The target is an ImmA/IrrE family metallo-endopeptidase from Eubacteriales, possibly a single domain of it.

Target sequence: MRIPEKVKVLYKEYRISEQVNLHDEKGELFGQIHYLPQEIVLNADAAEEQKKATLVHEIVHALDEMYNIGLKEKQVEKLGTALYMLQKDNPGLFSE

Starting nanobody, numbered sequentially: QVQLVESGGGLVQAGGSLRLSCAASGRTDDIYGMGWFRQAPGKEREFVAVVIWSSGRTDYAHSVKGRFTISRDNAKNTVYLQMNSLKPEDTAVYYCAVKMPLNSHRMSYYWGQGTQVTVSS

Computed backbone of the complex, before any changes:
Amino acid sequence: MRIPEKVKVLYKEYRISEQVNLHDEKGELFGQIHYLPQEIVLNADAAEEQKKATLVHEIVHALDEMYNIGLKEKQVEKLGTALYMLQKDNPGLFSE
Amino acid sequence: QVQLVESGGGLVQAGGSLRLSCAASGRTDDIYGMGWFRQAPGKEREFVAVVIWSSGRTDYAHSVKGRFTISRDNAKNTVYLQMNSLKPEDTAVYYCAVKMPLNSHRMSYYWGQGTQVTVSS
Repeated sequence: MRIPEKVKVLYKEYRISEQVNLHDEKGELFGQIHYLPQEIVLNADAAEEQKKATLVHEIVHALDEMYNIGLKEKQVEKLGTALYMLQKDNPGLFSE
Repeated sequence: QVQLVESGGGLVQAGGSLRLSCAASGRTDDIYGMGWFRQAPGKEREFVAVVIWSSGRTDYAHSVKGRFTISRDNAKNTVYLQMNSLKPEDTAVYYCAVKMPLNSHRMSYYWGQGTQVTVSS
């Protein structure tokens, strides 16, 4: 899997960028999604495979938002990990 | 679990040097970064220096820039702090810290037991 510059989820496009010192009031983060500005920000200091796993985690948040699924954060964590491993173990699953 | 073993602290005269070491063992394959904090008596623990494991990027507190150098040995999962031109105000307990993924979103911090550095005038 490669980290793209943007991802389209339903009719919305989320820009993907990297930032050093990514954190919130609770501490340092690997990633964030901002729904209104349509941004996904990854921690620039993370290892490449960690960035990819985190991107899938944030995409699950985007899917949850756009499709009104109602996932809890723990479900997003587990589903994100499962989907990351699925695409890693099955190259081309989502391509023609 | 990760375990941290610190060494290298002691008593030194002002202007002198010390080298601190901290070795990580156990869970070490996903270290995000390692660094040092310090706490003087009656003060809050403060940041000293950090090295990011993937990039080698370093950062320092303003009070130690130019005098302290953080480095790493990835093969030994060890971080070092070279402390030069030591001042009495550097006197503190120095704590090794390691940052590791908690999950795809958050990090966990693990701390060493601390090593005393005393700088006499």

All structures here are computer models, and the effects on binding are predicted from them rather than measured.

The first candidate combines R57A in CDR2 with H105N and R106I in CDR3. In the starting nanobody, which is the initial reference, R57 forms a salt bridge with target D45. H105 lies against target L29 and hydrogen-bonds to the backbone of F30 and G31, while R106 pairs with D24 and rests on K26 and L29. Together the substitutions are predicted to reduce affinity sharply, and they are dropped. The model cannot place this variant reliably. Losing two salt bridges is a plausible cause, but the three mutations cannot be separated here.

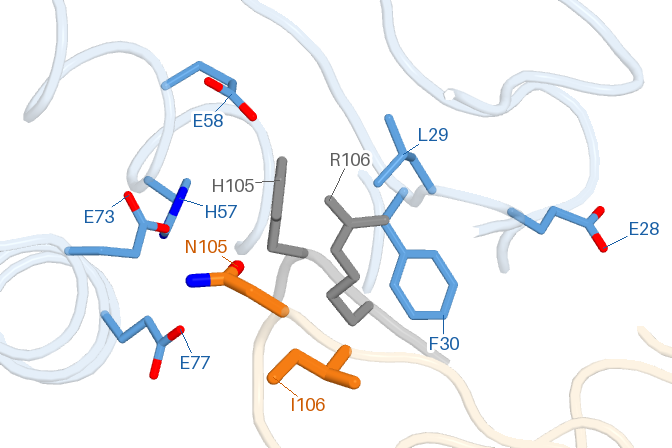
H105N and R106I, laid onto the earlier design's pose near target L29, F30 and H57, with old side chains in gray, new ones in orange and target residues in blue. Throughout, dashed lines are the polar contacts of just the one model drawn; the text goes by what most predictions agree on, which may be fewer bonds.

Next comes R106I alone, replacing the arginine that reaches target D24, K26 and L29. This variant is expected to bind less avidly than the reference, which stays in place. No dependable binding mode emerges. Isoleucine is short, branched and uncharged, so it probably cannot both lie along this target loop and reach the aspartate.

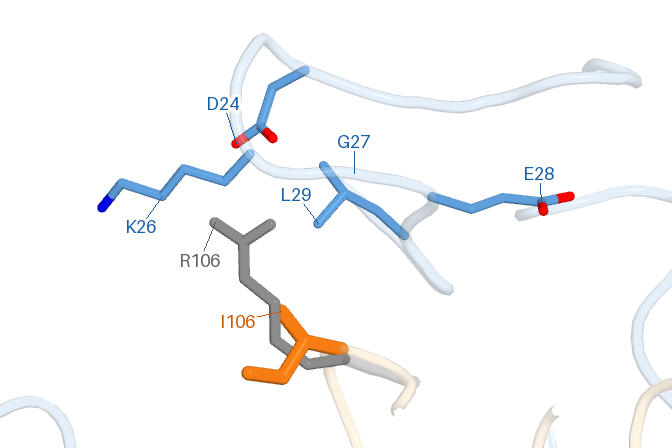
R106I beside the target loop from D24 to L29.

R57G removes the CDR2 side chain that pairs with target D45. The variant is predicted to bind much worse and is set aside. Its position on the target is uncertain. Glycine offers nothing to the aspartate and also loosens the backbone, so the result suggests that the arginine helps to anchor CDR2.

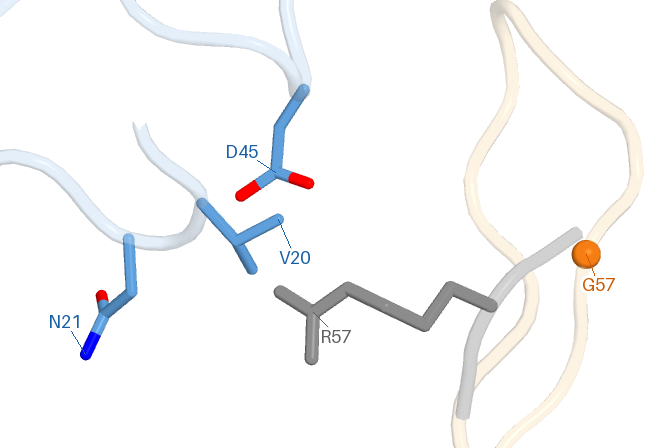
R57G with target V20, N21 and D45.

S55Y, also in CDR2, changes a serine that only grazes target D45. The substitution is predicted to enhance affinity, and this candidate becomes the reference. The tyrosine hydrogen-bonds to K51, on a target helix, and the surrounding contacts shift. Binder Y32 gains target A47 but loses its packing on D45 and its hydrogen bond to N43. Binder R57 now touches V20, K99 adds a salt bridge to D45, and N103 loses its hydrogen bond to E77. The gain may come from the longer reach of tyrosine or from this wider resettling of the interface.

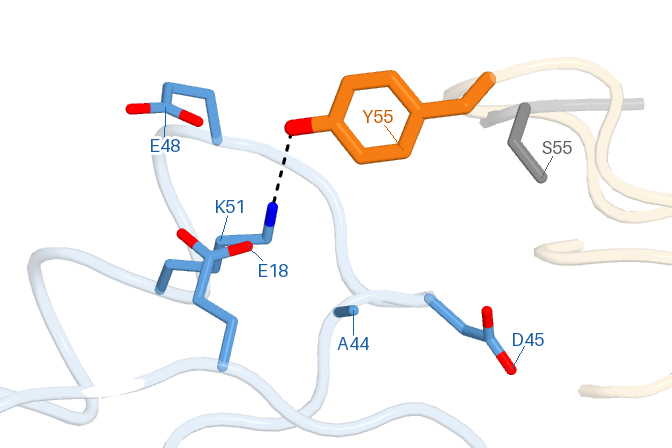
S55Y with target D45, E48 and K51.

The next candidate carries R57Y, S104I and R106L. In the reference, R57 contacts target V20 and D45, and S104 in CDR3 lightly brushes F30 and E77. R106 pairs with D24, lies along K26, E28 and L29, and hydrogen-bonds to the backbone of G27. The variant is expected to bind far less avidly than the reference and is not kept. Modelling gives no trustworthy complex. Both arginines have already proved sensitive on their own, so their loss could account for this, and little can be concluded about isoleucine at 104.

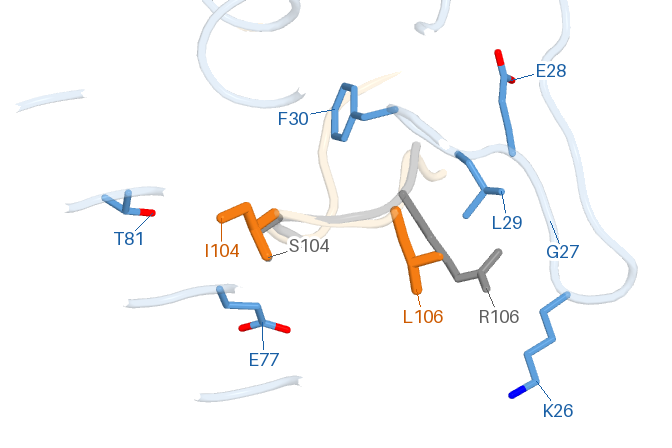
R106L and S104I, laid onto the earlier design's pose near target K26 to F30, E77 and T81.

P101R replaces a CDR3 proline that sits against target F30. The variant is predicted to bind much worse, so the proline stays. There is no clear docking arrangement to inspect. Proline supplies a compact nonpolar surface for the aromatic ring and restricts the shape of its own loop, and a long, flexible, charged arginine probably gives up both benefits.

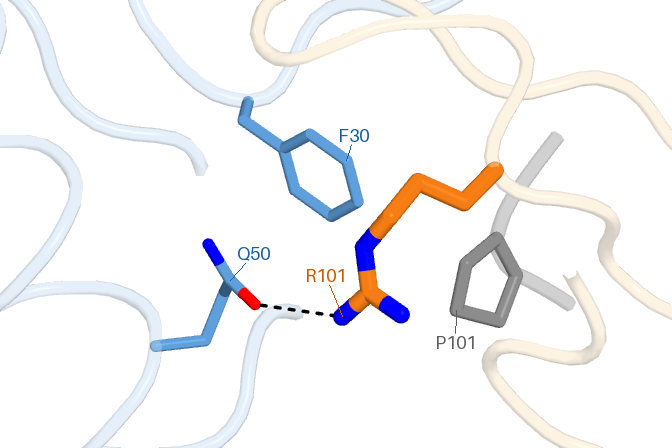
P101R with target F30 and Q50.

H105R changes a CDR3 histidine that, in the current reference, makes a backbone-to-backbone hydrogen bond with target F30 and both packs against and hydrogen-bonds to E73 and E77. The substitution is predicted to enhance affinity and is carried forward alongside S55Y. Arginine keeps the F30 bond and forms salt bridges with target E58 and E73. It also hydrogen-bonds to target H57 and the backbone of G31, and lies against H57 and E77. This patch is rich in glutamates, which likely favors a long side chain with a full positive charge over a shorter, mostly neutral histidine.

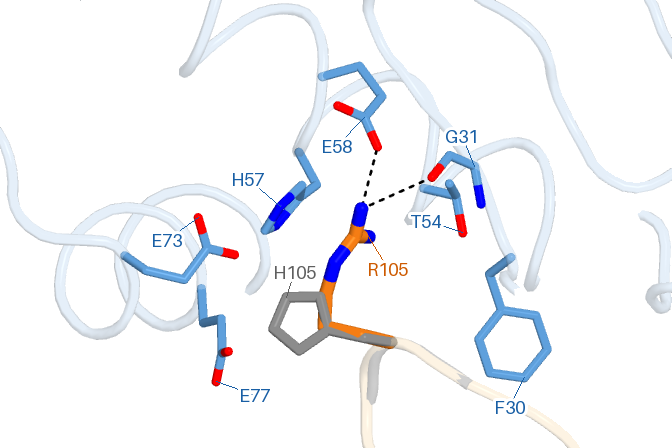
H105R among target F30, G31, H57, E58, E73 and E77.

S104F puts an aromatic ring in place of the neighboring serine, which makes only glancing contact with target F30, Q50 and E77. The variant is predicted to bind less avidly than the reference, and the serine is retained. The phenylalanine does find partners, packing on target A53, H57 and T81 while its backbone hydrogen-bonds to T54. Elsewhere, binder Y32 regains target N43 and D45, and binder S54 bonds to the backbone of A47. However, the binder's Y32, R57 and K99 lose their contacts with A47, V20 and D45, respectively. Fitting the ring may shift the nanobody enough to cost more than the new packing provides.

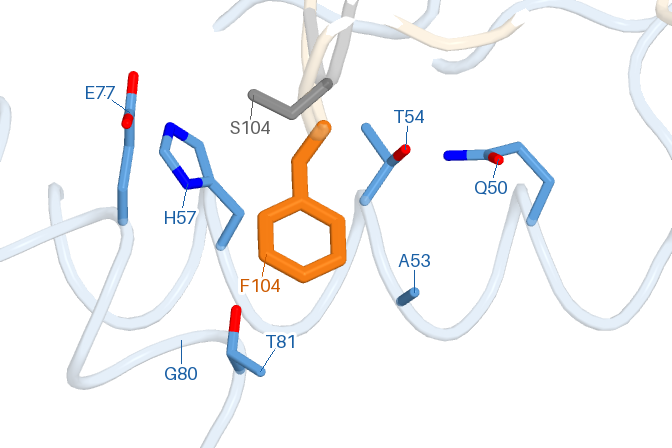
S104F with target A53, T54, H57 and T81.

I52Q in CDR2 is then combined with P101Y and N103M in CDR3. I52 rests on target D45 and P101 on F30, while N103 is at the edge of contact with F30. This variant is predicted to bind much worse and is discarded. The model does not settle on a placement. A second unfavorable candidate lacking P101 is consistent with a need for that proline, although either of the other mutations could contribute.

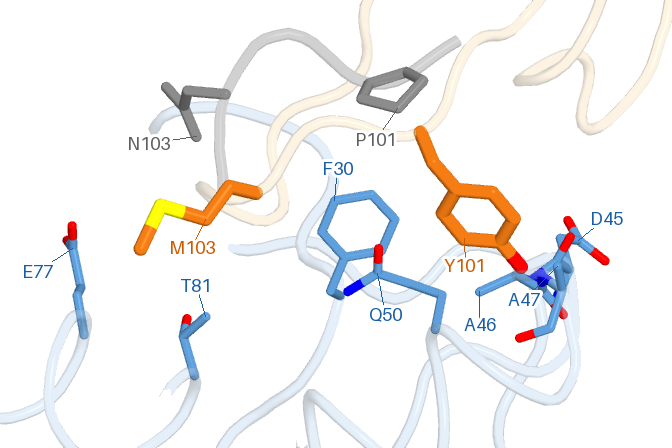
N103M and P101Y, laid onto the earlier design's pose near target F30, Q50 and E77.

Another candidate spans all three CDRs with Y32F, S54V and M107L. Y32 in CDR1 packs against target F30, A47 and Q50 and hydrogen-bonds to Q50. S54 skims target A44, D45 and A46. M107 contacts target E28, F30, N43 and A46, and its backbone bonds to that of E28. The substitutions are predicted to enhance affinity, and all three enter the reference.

F32 now lies on target F30, D45 and A46, and V54 meets A47. L107 keeps the backbone bond and the packing on E28 and F30. Binder Y55 settles onto target D45 and A46 and hydrogen-bonds to the A46 backbone. The binder gives up the salt bridge from K99 to D45, the packing of R105 on E77 and the bond from R106 to G27. A better nonpolar fit around target F30 and the two alanines may explain the gain, but no single mutation can be credited.

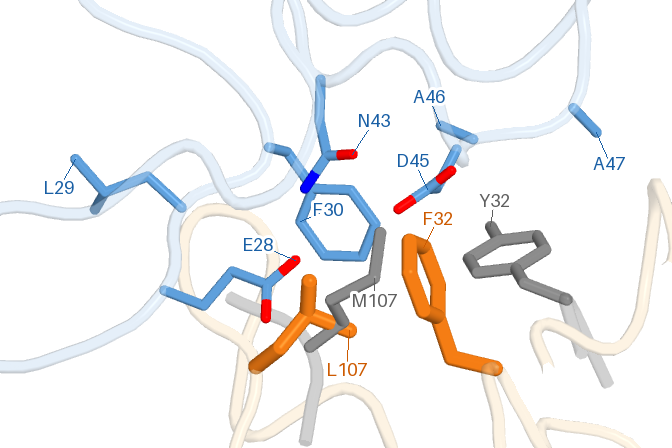
M107L and Y32F with target E28, F30, D45, A46 and A47.

R106I is tested again in this new background, where the arginine still pairs with target D24 and lies on K26 and L29. The variant is expected to bind less avidly than the reference, so R106 remains. This time the complex can be inspected: isoleucine makes only faint contact with target E28, L29 and F30, and binder R105 loses its packing on target H57. The same result in two backgrounds supports the idea that this position needs the reach and charge to engage D24.

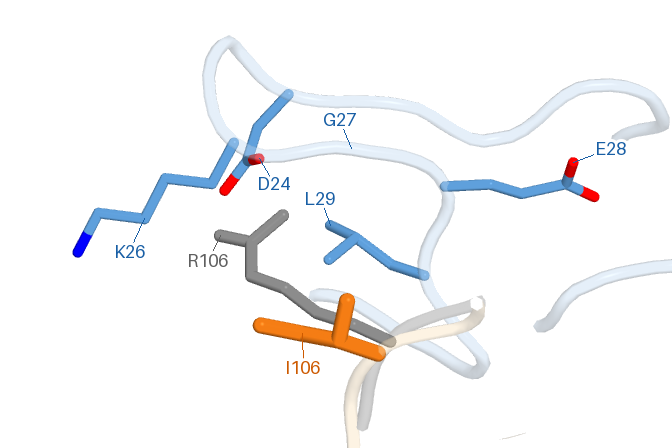
R106I with target D24, K26, E28 and L29.

Y55S restores the original serine, removing a tyrosine that covers target D45 and A46 and bonds to the A46 backbone. The variant is predicted to bind about as well, and the reference keeps its tyrosine. The serine has no consistent contact with the target, so the contacts alone do not explain why so little changes. The earlier benefit of tyrosine seems to depend on context, perhaps because F32 and V54 now support the same target loop.

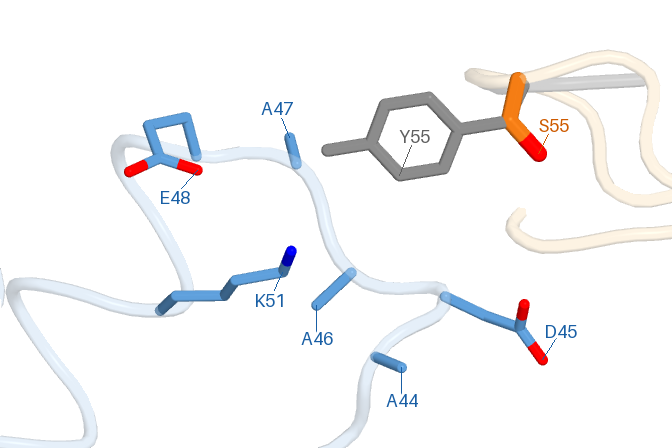
Y55S with target D45, A46, A47 and K51.

R105P replaces the arginine that, in this reference, forms a salt bridge with target E73, packs against H57 and E73, and bonds to F30 through its backbone. The substitution is predicted to reduce affinity greatly and is not adopted. Proline retains only the backbone bond to F30. That bond is evidently not enough, and the side chain's reach into the acidic patch probably matters, though proline may also strain CDR3.

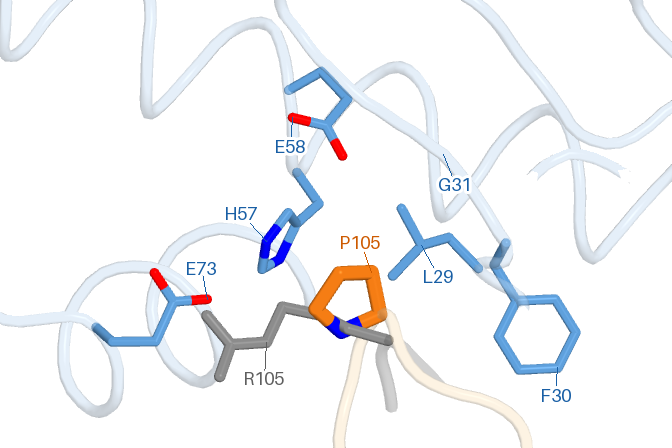
R105P with target F30, H57, E58 and E73.

R57K exchanges one positive side chain for another at the CDR2 position that touches target V20 and pairs with D45. The variant is expected to bind far less avidly than the reference and is left behind. Lysine still forms the salt bridge but no longer touches V20. Charge alone therefore seems insufficient. The longer arginine ends in a flat guanidinium group that can share several hydrogen bonds with a carboxylate while packing against a neighbor.

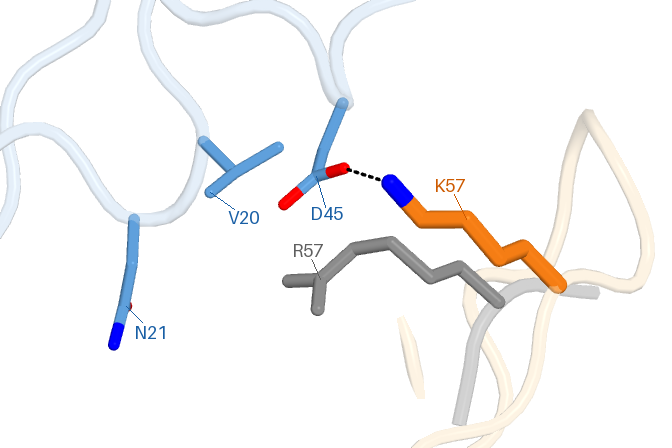
R57K with target V20, N21 and D45.

R57W places a large aromatic side chain at the same site, where arginine spans target V20 and D45. The variant is predicted to bind much worse, and the reference is unchanged. The model offers no convincing pose. Tryptophan has a flat surface but no charge to pair with D45, and its bulk may be hard to accommodate.

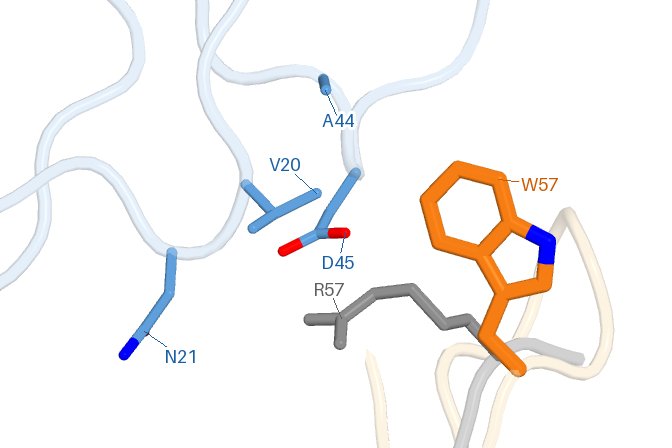
R57W with target V20, N21, A44 and D45.

R57L tries a smaller, aliphatic replacement for the arginine's contacts with target V20 and D45. The substitution is predicted to reduce affinity steeply and is also dropped. Again the placement is unresolved. Leucine might suit the valine, but it cannot pair with the aspartate. Taken with glycine, lysine and tryptophan, this suggests that the site needs both the charge and the shape of arginine.

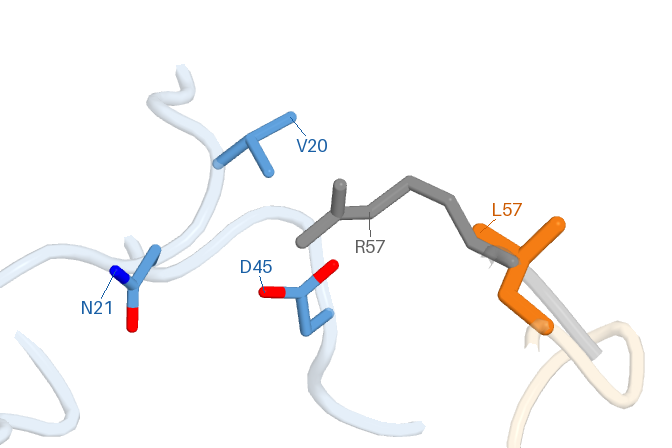
R57L with target V20, N21 and D45.

L107Y enlarges the CDR3 residue that packs on target E28 and F30 and shares a backbone hydrogen bond with E28. The variant is expected to bind far less avidly than the reference, so leucine is kept. No reliable complex is obtained. Both methionine and leucine fit here, which suggests that a rigid ring with a polar tip may crowd the target loop and disturb the backbone pairing.

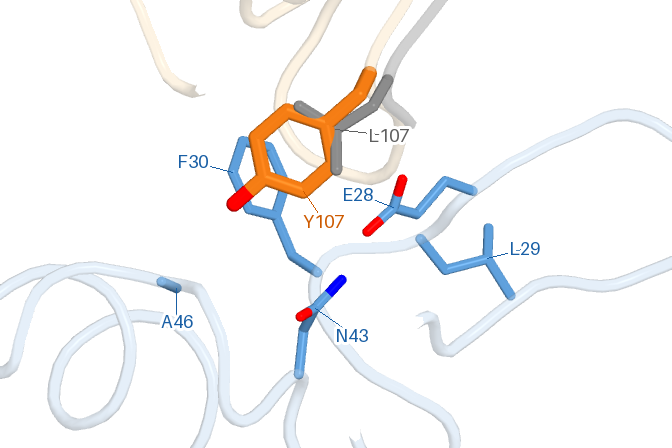
L107Y with target E28, F30, N43 and A46.

The best design overall carries Y32F, S54V, S55Y, H105R and M107L. It is predicted to bind far better than the starting nanobody, and its interface is modelled with confidence.

Final sequence: QVQLVESGGGLVQAGGSLRLSCAASGRTDDIFGMGWFRQAPGKEREFVAVVIWVYGRTDYAHSVKGRFTISRDNAKNTVYLQMNSLKPEDTAVYYCAVKMPLNSRRLSYYWGQGTQVTVSS

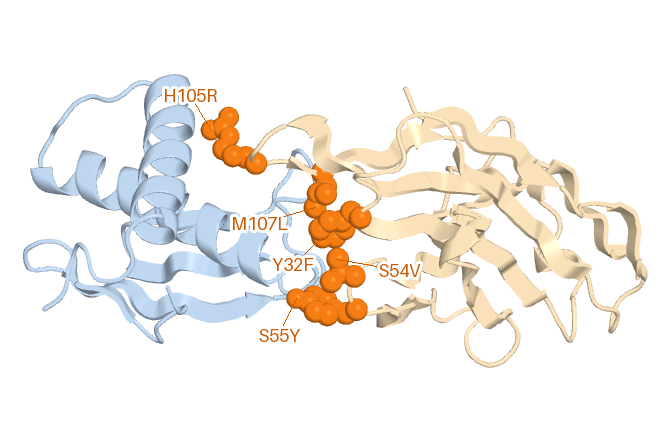
The whole final complex, with the target in pale blue, the binder in pale orange and the side chains that differ from the start as orange spheres.

For this target, the predictions favor a binder with three arginines facing separate acidic sites: R57 at target D45 beside V20, R105 at E73 beside H57, and R106 at D24 beside K26 and L29. Binder K99 adds a salt bridge to target E28, although it is never varied. Between these charged contacts, the models favor nonpolar packing of binder F32, P101 and L107 on target F30, with the backbones of 105 and 107 hydrogen-bonded to target F30 and E28. Binder F32, I52, V54 and Y55 cover the target loop from D45 to A47. The support for F32, V54 and L107 applies to them as a group, and position 55 accepts serine about as well as tyrosine in the final background.

The predictions argue against replacing any of the three arginines, even with lysine at 57, and against exchanging P101 for a large side chain. They also favor a small polar serine over phenylalanine at 104 and an aliphatic side chain over tyrosine at 107.